Interviewer: An arginine stands in a loop of our target, DNA polymerase III subunit delta from Synergistota, with a proline two places along. We start from a nanobody, with both chains numbered sequentially rather than by an antibody scheme.

The target is: MSVFSSVLNTEGISEQRDASWKDSSAWKRLLFLASRGAFPHSCAVVIDENLHMHAALGIVRVLLCVNGSGDDDCRVCSAWSGERHPDLVYCGAPSKPPSIDECREIIDAMAYRPVVSSKRVAVVFSADRMMLPAANSLLKLAEEPPEYVHMLFLLTDEKLFLPTLRSRSWSVSLPVPRSGESMPPPQTEEEWIRWIEKNAKSEVDELIVLFAPWISYEVERGAYDKAAALERIRLLIQTKRLSRTMVLDLIVLALKEGIVFEHSFGDLW

The starting nanobody is: QVQLVESGGGLVQAGGSLRLSCAASGSDFSLDSFGWYRQAPGKQRELVAAITGNGITNYADSVKGRFTLSRDNAKNTVYLQMNSLKPEDTAVYYCNVNGWREYWGQGTQVTVSS

Predicted starting complex, target first:
Amino acid sequence: MSVFSSVLNTEGISEQRDASWKDSSAWKRLLFLASRGAFPHSCAVVIDENLHMHAALGIVRVLLCVNGSGDDDCRVCSAWSGERHPDLVYCGAPSKPPSIDECREIIDAMAYRPVVSSKRVAVVFSADRMMLPAANSLLKLAEEPPEYVHMLFLLTDEKLFLPTLRSRSWSVSLPVPRSGESMPPPQTEEEWIRWIEKNAKSEVDELIVLFAPWISYEVERGAYDKAAALERIRLLIQTKRLSRTMVLDLIVLALKEGIVFEHSFGDLW
Amino acid sequence: QVQLVESGGGLVQAGGSLRLSCAASGSDFSLDSFGWYRQAPGKQRELVAAITGNGITNYADSVKGRFTLSRDNAKNTVYLQMNSLKPEDTAVYYCNVNGWREYWGQGTQVTVSS
Repeated sequence: MSVFSSVLNTEGISEQRDASWKDSSAWKRLLFLASRGAFPHSCAVVIDENLHMHAALGIVRVLLCVNGSGDDDCRVCSAWSGERHPDLVYCGAPSKPPSIDECREIIDAMAYRPVVSSKRVAVVFSADRMMLPAANSLLKLAEEPPEYVHMLFLLTDEKLFLPTLRSRSWSVSLPVPRSGESMPPPQTEEEWIRWIEKNAKSEVDELIVLFAPWISYEVERGAYDKAAALERIRLLIQTKRLSRTMVLDLIVLALKEGIVFEHSFGDLW
Repeated sequence: QVQLVESGGGLVQAGGSLRLSCAASGSDFSLDSFGWYRQAPGKQRELVAAITGNGITNYADSVKGRFTLSRDNAKNTVYLQMNSLKPEDTAVYYCNVNGWREYWGQGTQVTVSS
């Protein structure tokens, strides 16, 4: 299967192409509620699955923080070790919906009071793809949580989320380009400068979300070399650990400078 | 596969000391939090002490000043030094690690006689 057959949609949401989902009013409202101690016990966030971890950590850091900043020198923020925190428990993984046994482990874990903060958070990945018994096992916790418990469901398609859990959850959709939609990359030098400045601190997972709509756009206009370069970069991100700076540089080389990579990215290293 | 093995429990007279160890295997837990919980007969399991991946400790009020938790990341091991033991410290002590998921040990009995 050629890389070009995977990008067939010609419709894009062009007005959102430069916006970080972190700039959206929906995201800012979520963080505001988390910072003020008004965050719901059950919250469902709809976003591309490559951003599930990023969205989850952004919320949890603010929610657990004593000052509501999510990134200060308070005792709770100091307790983070990478993506680990003693008051955070994960259920499933991005793209891997939890089993009923993993859901039961979350229920058991949430029965214990927080270790260093005032709250305990369960992050449930791919909750829209849980089998019915797994999703049903969480109903009582969602309905009658301990006061210190928050459940955060990460969804790709809200329509697949179990209706009974959805009715007990606050749902928020974050504005990210959907798979299959076409969206142009920056088209001018000035647009590139602004885009680079805006994304200088963007994480790799935030950048990779743009690849499918960009590939669709480049294929649509016949720029197959650029589309192929983007697909090679996407595969490299999936198989190797690349820094944010390396990913940004590769994007600029492929799209702005038009540099063609002739072999697998193994030849670059 | 993750395993947590507690050791160091036993019988001790009030005012005495014990040192519990929890050795973790099956993964790199250097970034994860370790905790000790205890469960006395007829009571709920409760947190005794926890230490984060970067060394921040938290102690239950009932054990502050008497118990000290430390970790040795090279050995994937945490130690709970229990001094000035009281009969109310009698319980099964469980080691826990909280990383991506929670894992529990099988427990070790600590009995403090008066």

How does it sit?

Designer: That arginine, Arg84, forms a salt bridge with the binder's Asp32 in CDR1. CDR2 lies by the target's helical Ser78 and Ala79, CDR3 runs along its Tyr90 strand, and the framework covers its Tyr112. All structures and binding changes here are a model's predictions, not observations.

Interviewer: Taking the start as the incumbent, our best so far, what does A50I+N54R do?

Designer: It is inferior by the score, and the start stays. In CDR2, Ala50 grazes the target's Val115, and Asn54 hydrogen-bonds to the target backbone at Ser78 and Trp80. The variant has no reliable placement. Both replacements are bulkier and may not fit, but I cannot separate their effects.

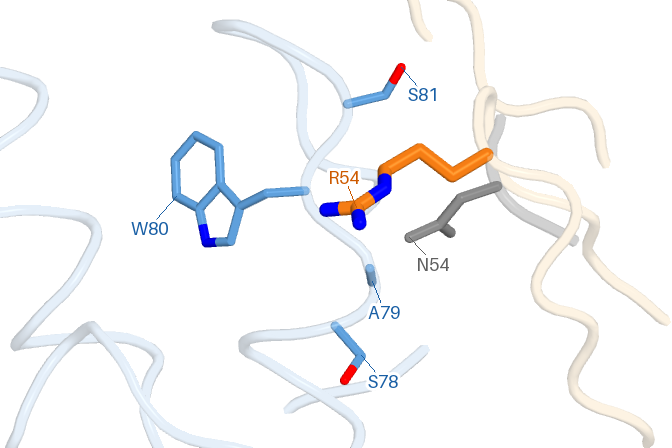
N54R near the target's Ser78 and Trp80, with the old side chain gray, the new one orange and target residues blue. In every panel, a dashed line is a polar contact in that particular model; the discussion ignores those that don't recur across predictions.

Interviewer: And N58I?

Designer: Predicted affinity rises, making this the incumbent. Asn58 in CDR2 hydrogen-bonds to the backbone of the target's Val115, whereas isoleucine rests against Val115 and Val116. Those loop valines offer a greasy surface, and covering it seems worth more than the hydrogen bond.

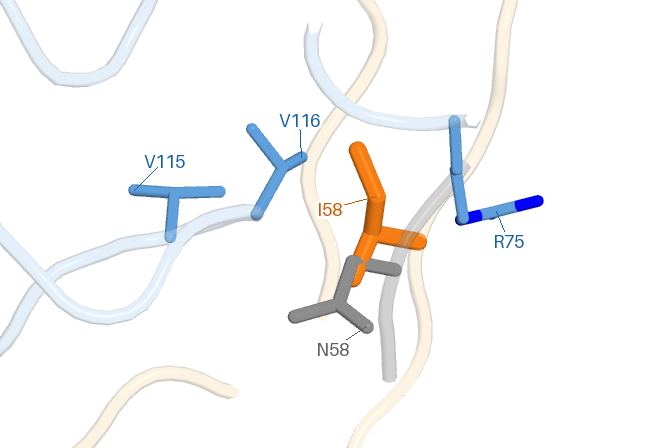
N58I beside the target's Arg75, Val115 and Val116.

Interviewer: What about S33V?

Designer: It is predicted to be severely damaging, so we keep serine. Ser33 in CDR1 lies against the target's Pro86, and with valine the complex cannot be modelled with confidence. A hydrophobic group might seem to suit proline, but perhaps there is no room for a branched side chain, or the hydroxyl supports the binder's loop.

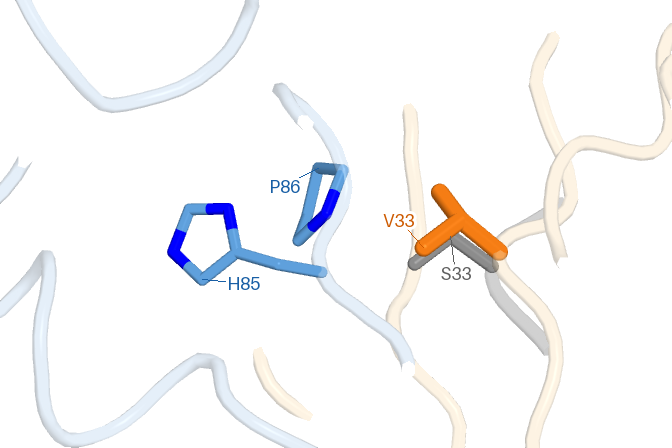
S33V beside the target's His85 and Pro86.

Interviewer: How does I56L+N98Y compare?

Designer: It is superior by the score, and both edits carry forward. In CDR2, Ile56 touches the target's Ser78, while leucine touches Arg75. In CDR3, Asn98 hydrogen-bonds to the backbone of the target's Pro86; tyrosine instead lies against Pro86 and Val115, nonpolar partners that suit a ring. The binder's Asp28 also gains a salt bridge to Arg84 and its Glu102 reaches the target's Val89, though its Thr52 leaves Pro86. This design alone cannot divide the credit.

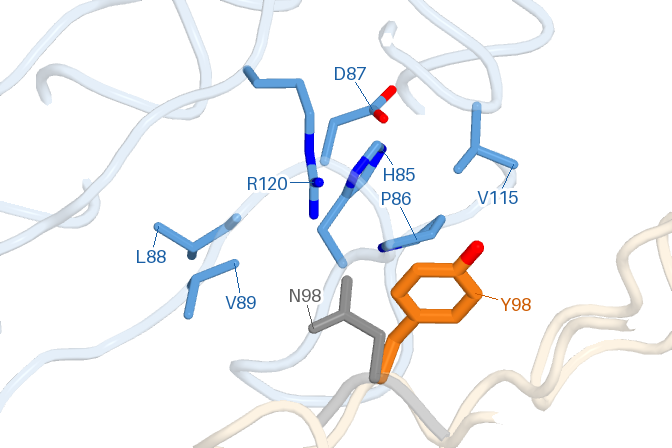
N98Y among target residues including Pro86, Leu88 and Val115.

Interviewer: Where does S30N+S33D+L56V+T57I land?

Designer: It is predicted to destabilize the complex greatly, and the incumbent stands. There, Ser30 brushes the target's Ser81, Ser33 meets Pro86, and Leu56 and the backbone of Thr57 engage Arg75. The variant's position is too uncertain to read contacts from. Putting a charge against proline is suspect, but any of these edits could contribute.

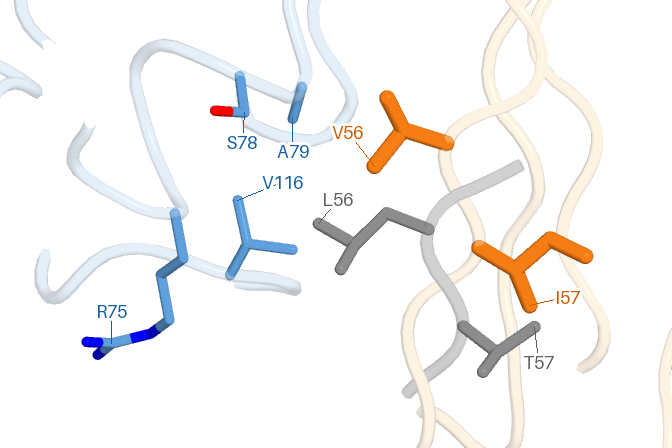
L56V and T57I near the target's Arg75, Ser78 and Val116.

Interviewer: What happens with W100Y?

Designer: It is predicted to be tolerated, with no real change, so tryptophan stays. Trp100 in CDR3 touches the target's Met53, Tyr90, Ala93, Pro94 and Phe125, and hydrogen-bonds to the Gly92 backbone. Tyrosine gives up most of that, but keeps the contact and backbone pairing with Tyr90. It also leans on Arg84, as the binder's Asp28 and Leu31 now do. The gains apparently offset the losses.

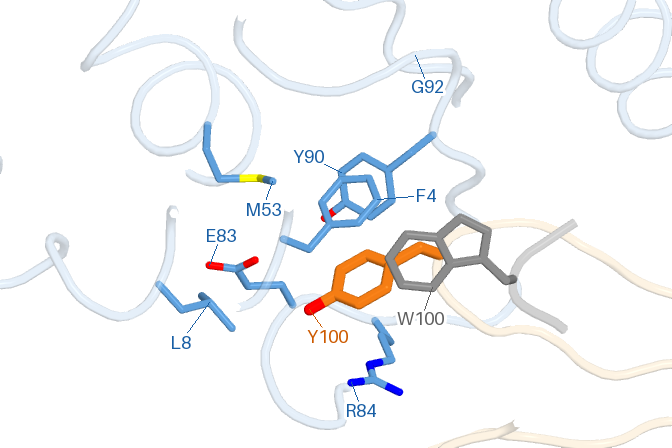
W100Y among target residues including Met53, Arg84 and Tyr90.

Interviewer: And L56I by itself?

Designer: Predicted affinity holds about level, and the incumbent keeps leucine. The side chain moves from the target's Arg75 back to Ser78, so either isomer serves along this helix. That suggests Tyr98 supplies the earlier gain from I56L+N98Y.

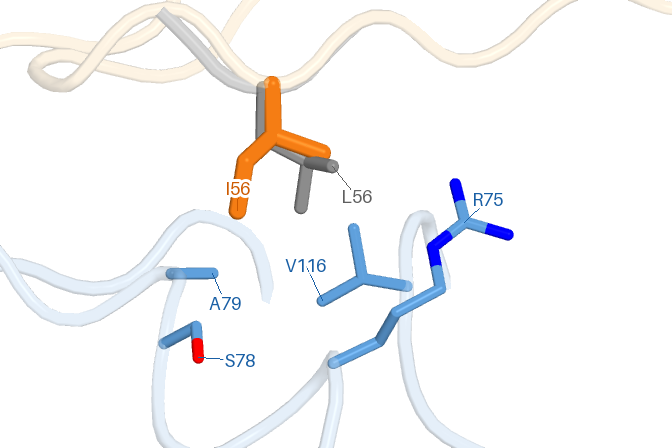
L56I beside the target's Arg75 and Ser78.

Interviewer: How about D32S+S33T+L56V+R101Y?

Designer: That is computed to be highly unfavorable, and none of it is kept. It removes the salt bridges from Asp32 to the target's Arg84 and from Arg101, in CDR3, to the target's helical Glu102 and Glu105. It also changes the residues facing Pro86 and Arg75. No dependable binding geometry emerges. Lost charge pairing is a plausible cause, but threonine also branches at position 33 just as valine does.

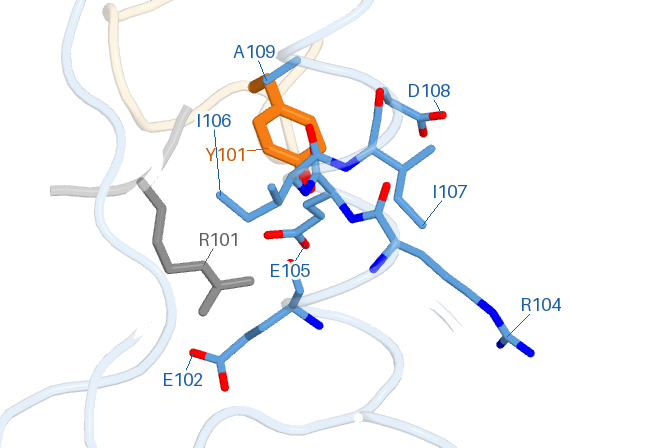
R101Y near the target's Glu102 and Glu105, with the variant laid onto the earlier design's pose.

Interviewer: What is the verdict on L56I+Y98N+W100Y+E102S?

Designer: Predicted affinity falls, leaving the incumbent in place. Asn98 hydrogen-bonds to the target backbone at His85, Pro86 and Leu88 and still touches Pro86, but loses Val115. Serine at the binder's position 102 keeps Val89 while giving up the salt bridge to the target's Arg120. Ile56 meets Ser78, and Tyr100 adds a hydrogen bond to the target's Glu83. Since L56I and W100Y are each neutral alone, I suspect the lost ring, the lost charge or both.

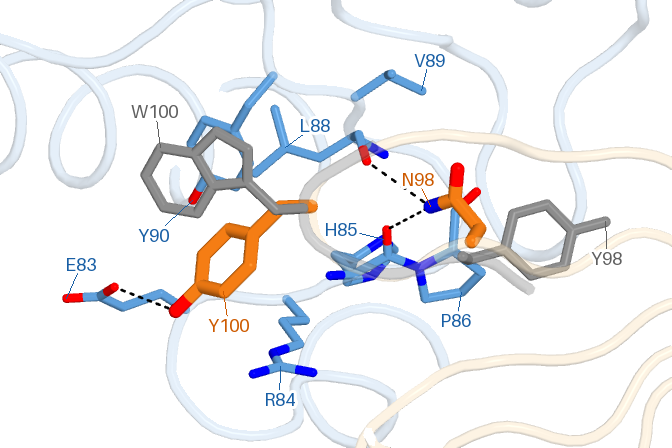
W100Y and Y98N near the target's Glu83, Arg84, Pro86 and Tyr90.

Interviewer: And L31M+G53A+L56I+W100Y?

Designer: This is predicted to be advantageous, and the whole set enters the incumbent. Met31 in CDR1 keeps leucine's backbone hydrogen bond to the target's Ser81 and adds side-chain contact with Ser81 and Arg84. Tyr100 trades tryptophan's wider spread for Arg84 and a hydrogen bond to Glu83, retaining Tyr90. Ala53, like the glycine it replaces, only skims Ser81, and Ile56 returns to Ser78. The binder's Asp28 nestles against Arg84, while its Ser33 loses Pro86.

Arginine has a long hydrocarbon stem, and flexible methionine and a tyrosine ring may enclose it well. Neither L31M nor G53A is tried alone, though, so the gain belongs to the combination.

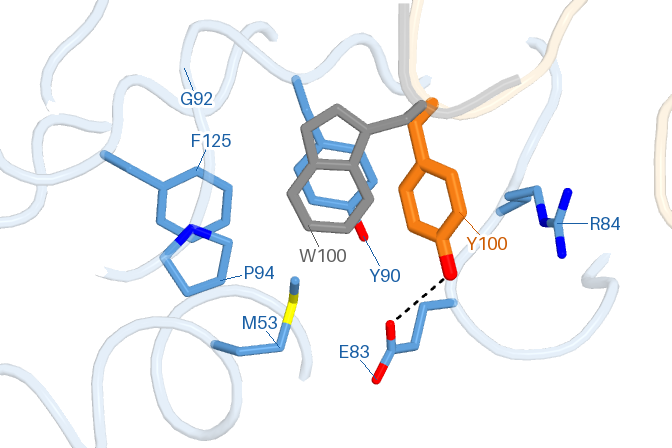
W100Y among target residues including Glu83, Arg84 and Tyr90.

Interviewer: What comes of D32S+T52I+Y98F+Y100I?

Designer: By the score it is far inferior, so nothing carries over. The edits remove the charge that Asp32 offers the target's Arg84, enlarge Thr52 beside Ala79, strip the hydroxyl from Tyr98, and take away the ring that Tyr100 sets against Glu83, Arg84 and Tyr90. Weakening the hold on the arginine from different sides could matter, but the variant cannot be placed reliably and no edit is isolated.

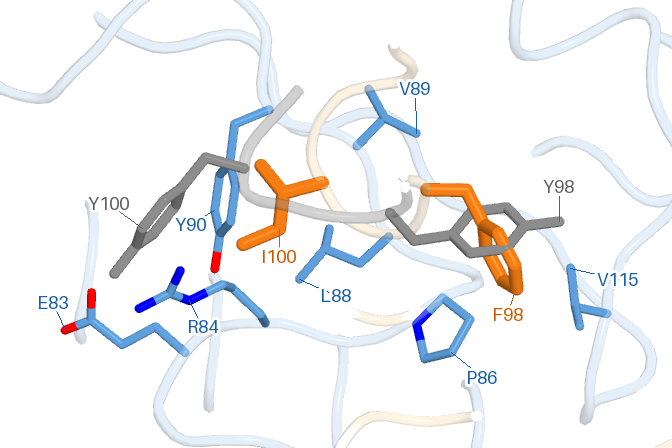
Y100I and Y98F near the target's Arg84, Pro86 and Tyr90, with the variant laid onto the earlier design's pose.

Interviewer: What does N54D do?

Designer: Predicted affinity falls sharply, and asparagine stays. Asn54 hydrogen-bonds to the backbone of the target's Ser78, which aspartate hardly reaches. The two are nearly the same size, but asparagine's amide can donate a hydrogen bond to a backbone carbonyl, whereas a carboxylate cannot and would be repelled. I infer that this spot needs a neutral donor.

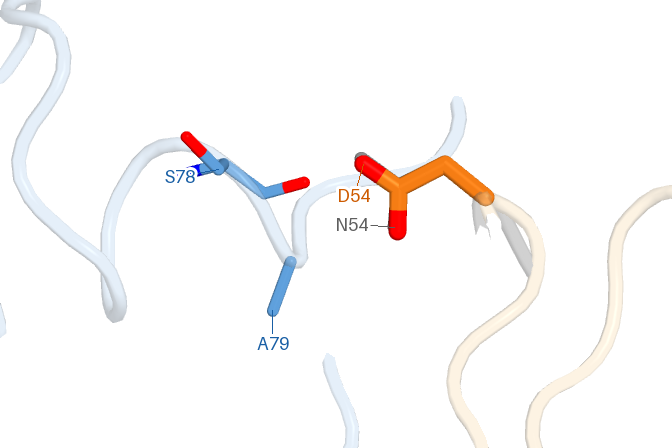
N54D beside the target's Ser78 and Ala79.

Interviewer: And G99L?

Designer: It is predicted to destabilize the complex severely, so glycine remains. Gly99 in CDR3 makes only glancing contact with the target's Arg84 and Leu88, and the leucine variant finds no trustworthy placement. Such faint contacts do not explain the loss. A side chain may crowd the interface, or the loop may need a backbone shape that glycine allows.

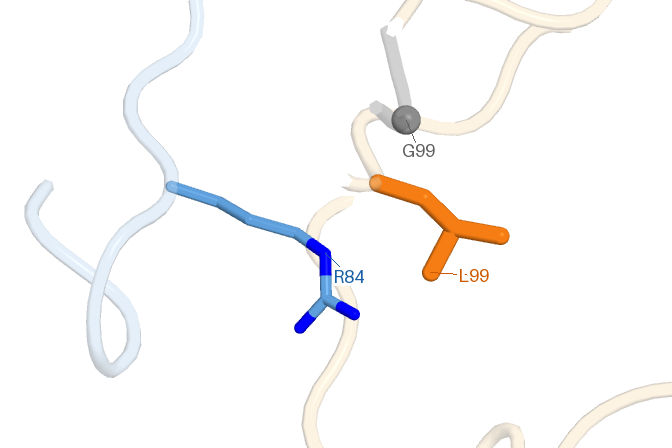
G99L beside the target's Arg84.

Interviewer: How does I58N+Y98N fare?

Designer: It is computed to be unfavorable, and the incumbent holds. Asn58 exchanges isoleucine's contact with the target's Val116 for a hydrogen bond to the Val115 backbone. Asn98 exchanges the ring's contacts with Pro86 and Val115 for hydrogen bonds to the backbone of His85, Pro86 and Leu88. Smaller contacts shift both ways elsewhere. As in the earlier designs, nonpolar cover seems to serve this patch better, perhaps because polar groups must shed water before they can pair.

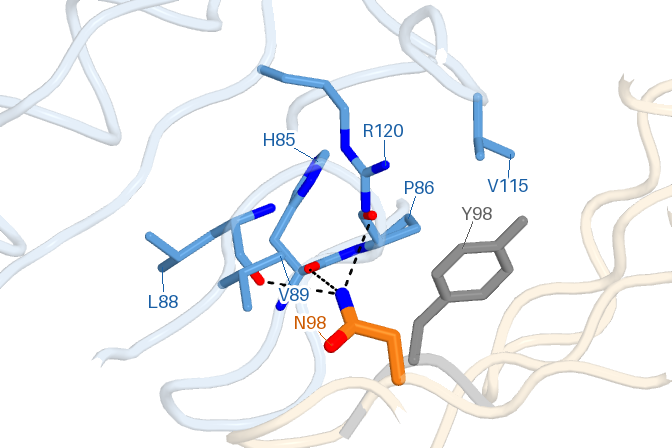
Y98N among target residues including His85, Pro86, Leu88 and Val115.

Interviewer: Which design is best overall?

Designer: The one carrying L31M+G53A+N58I+N98Y+W100Y, with position 56 back at its original isoleucine. It is far superior to the start by the score, and its interface is predicted with confidence.

Its sequence is: QVQLVESGGGLVQAGGSLRLSCAASGSDFSMDSFGWYRQAPGKQRELVAAITANGITIYADSVKGRFTLSRDNAKNTVYLQMNSLKPEDTAVYYCNVYGYREYWGQGTQVTVSS

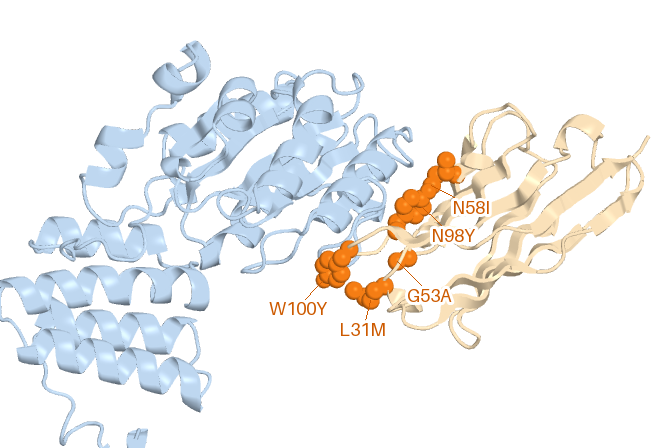
The whole final complex, with the target pale blue, the binder pale orange and side chains that differ from the start as orange spheres.

Interviewer: So what does this target want from a binder?

Designer: The predictions favor nonpolar cover for its Pro86, Val115 and Val116, from a tyrosine at binder position 98 and an isoleucine at 58. They favor a neutral donor, Asn54, facing its Ser78 backbone, with isoleucine or leucine at 56. Position 100 takes tyrosine or tryptophan, pairing with the target's Tyr90 backbone.

The best design surrounds the target's Arg84 with Asp28, Asp32, Met31 and Tyr100. Its Arg101 pairs with the target's Glu102 and Glu105, its own Glu102 pairs with Arg120, and framework residues Tyr37, Arg45 and Trp104 cover Tyr112, although these contributions are not isolated.

The predictions argue against an acid at 54, a return to asparagine at 58 and 98, and added bulk at Ser33 or Gly99, where small residues appear to matter despite touching so little.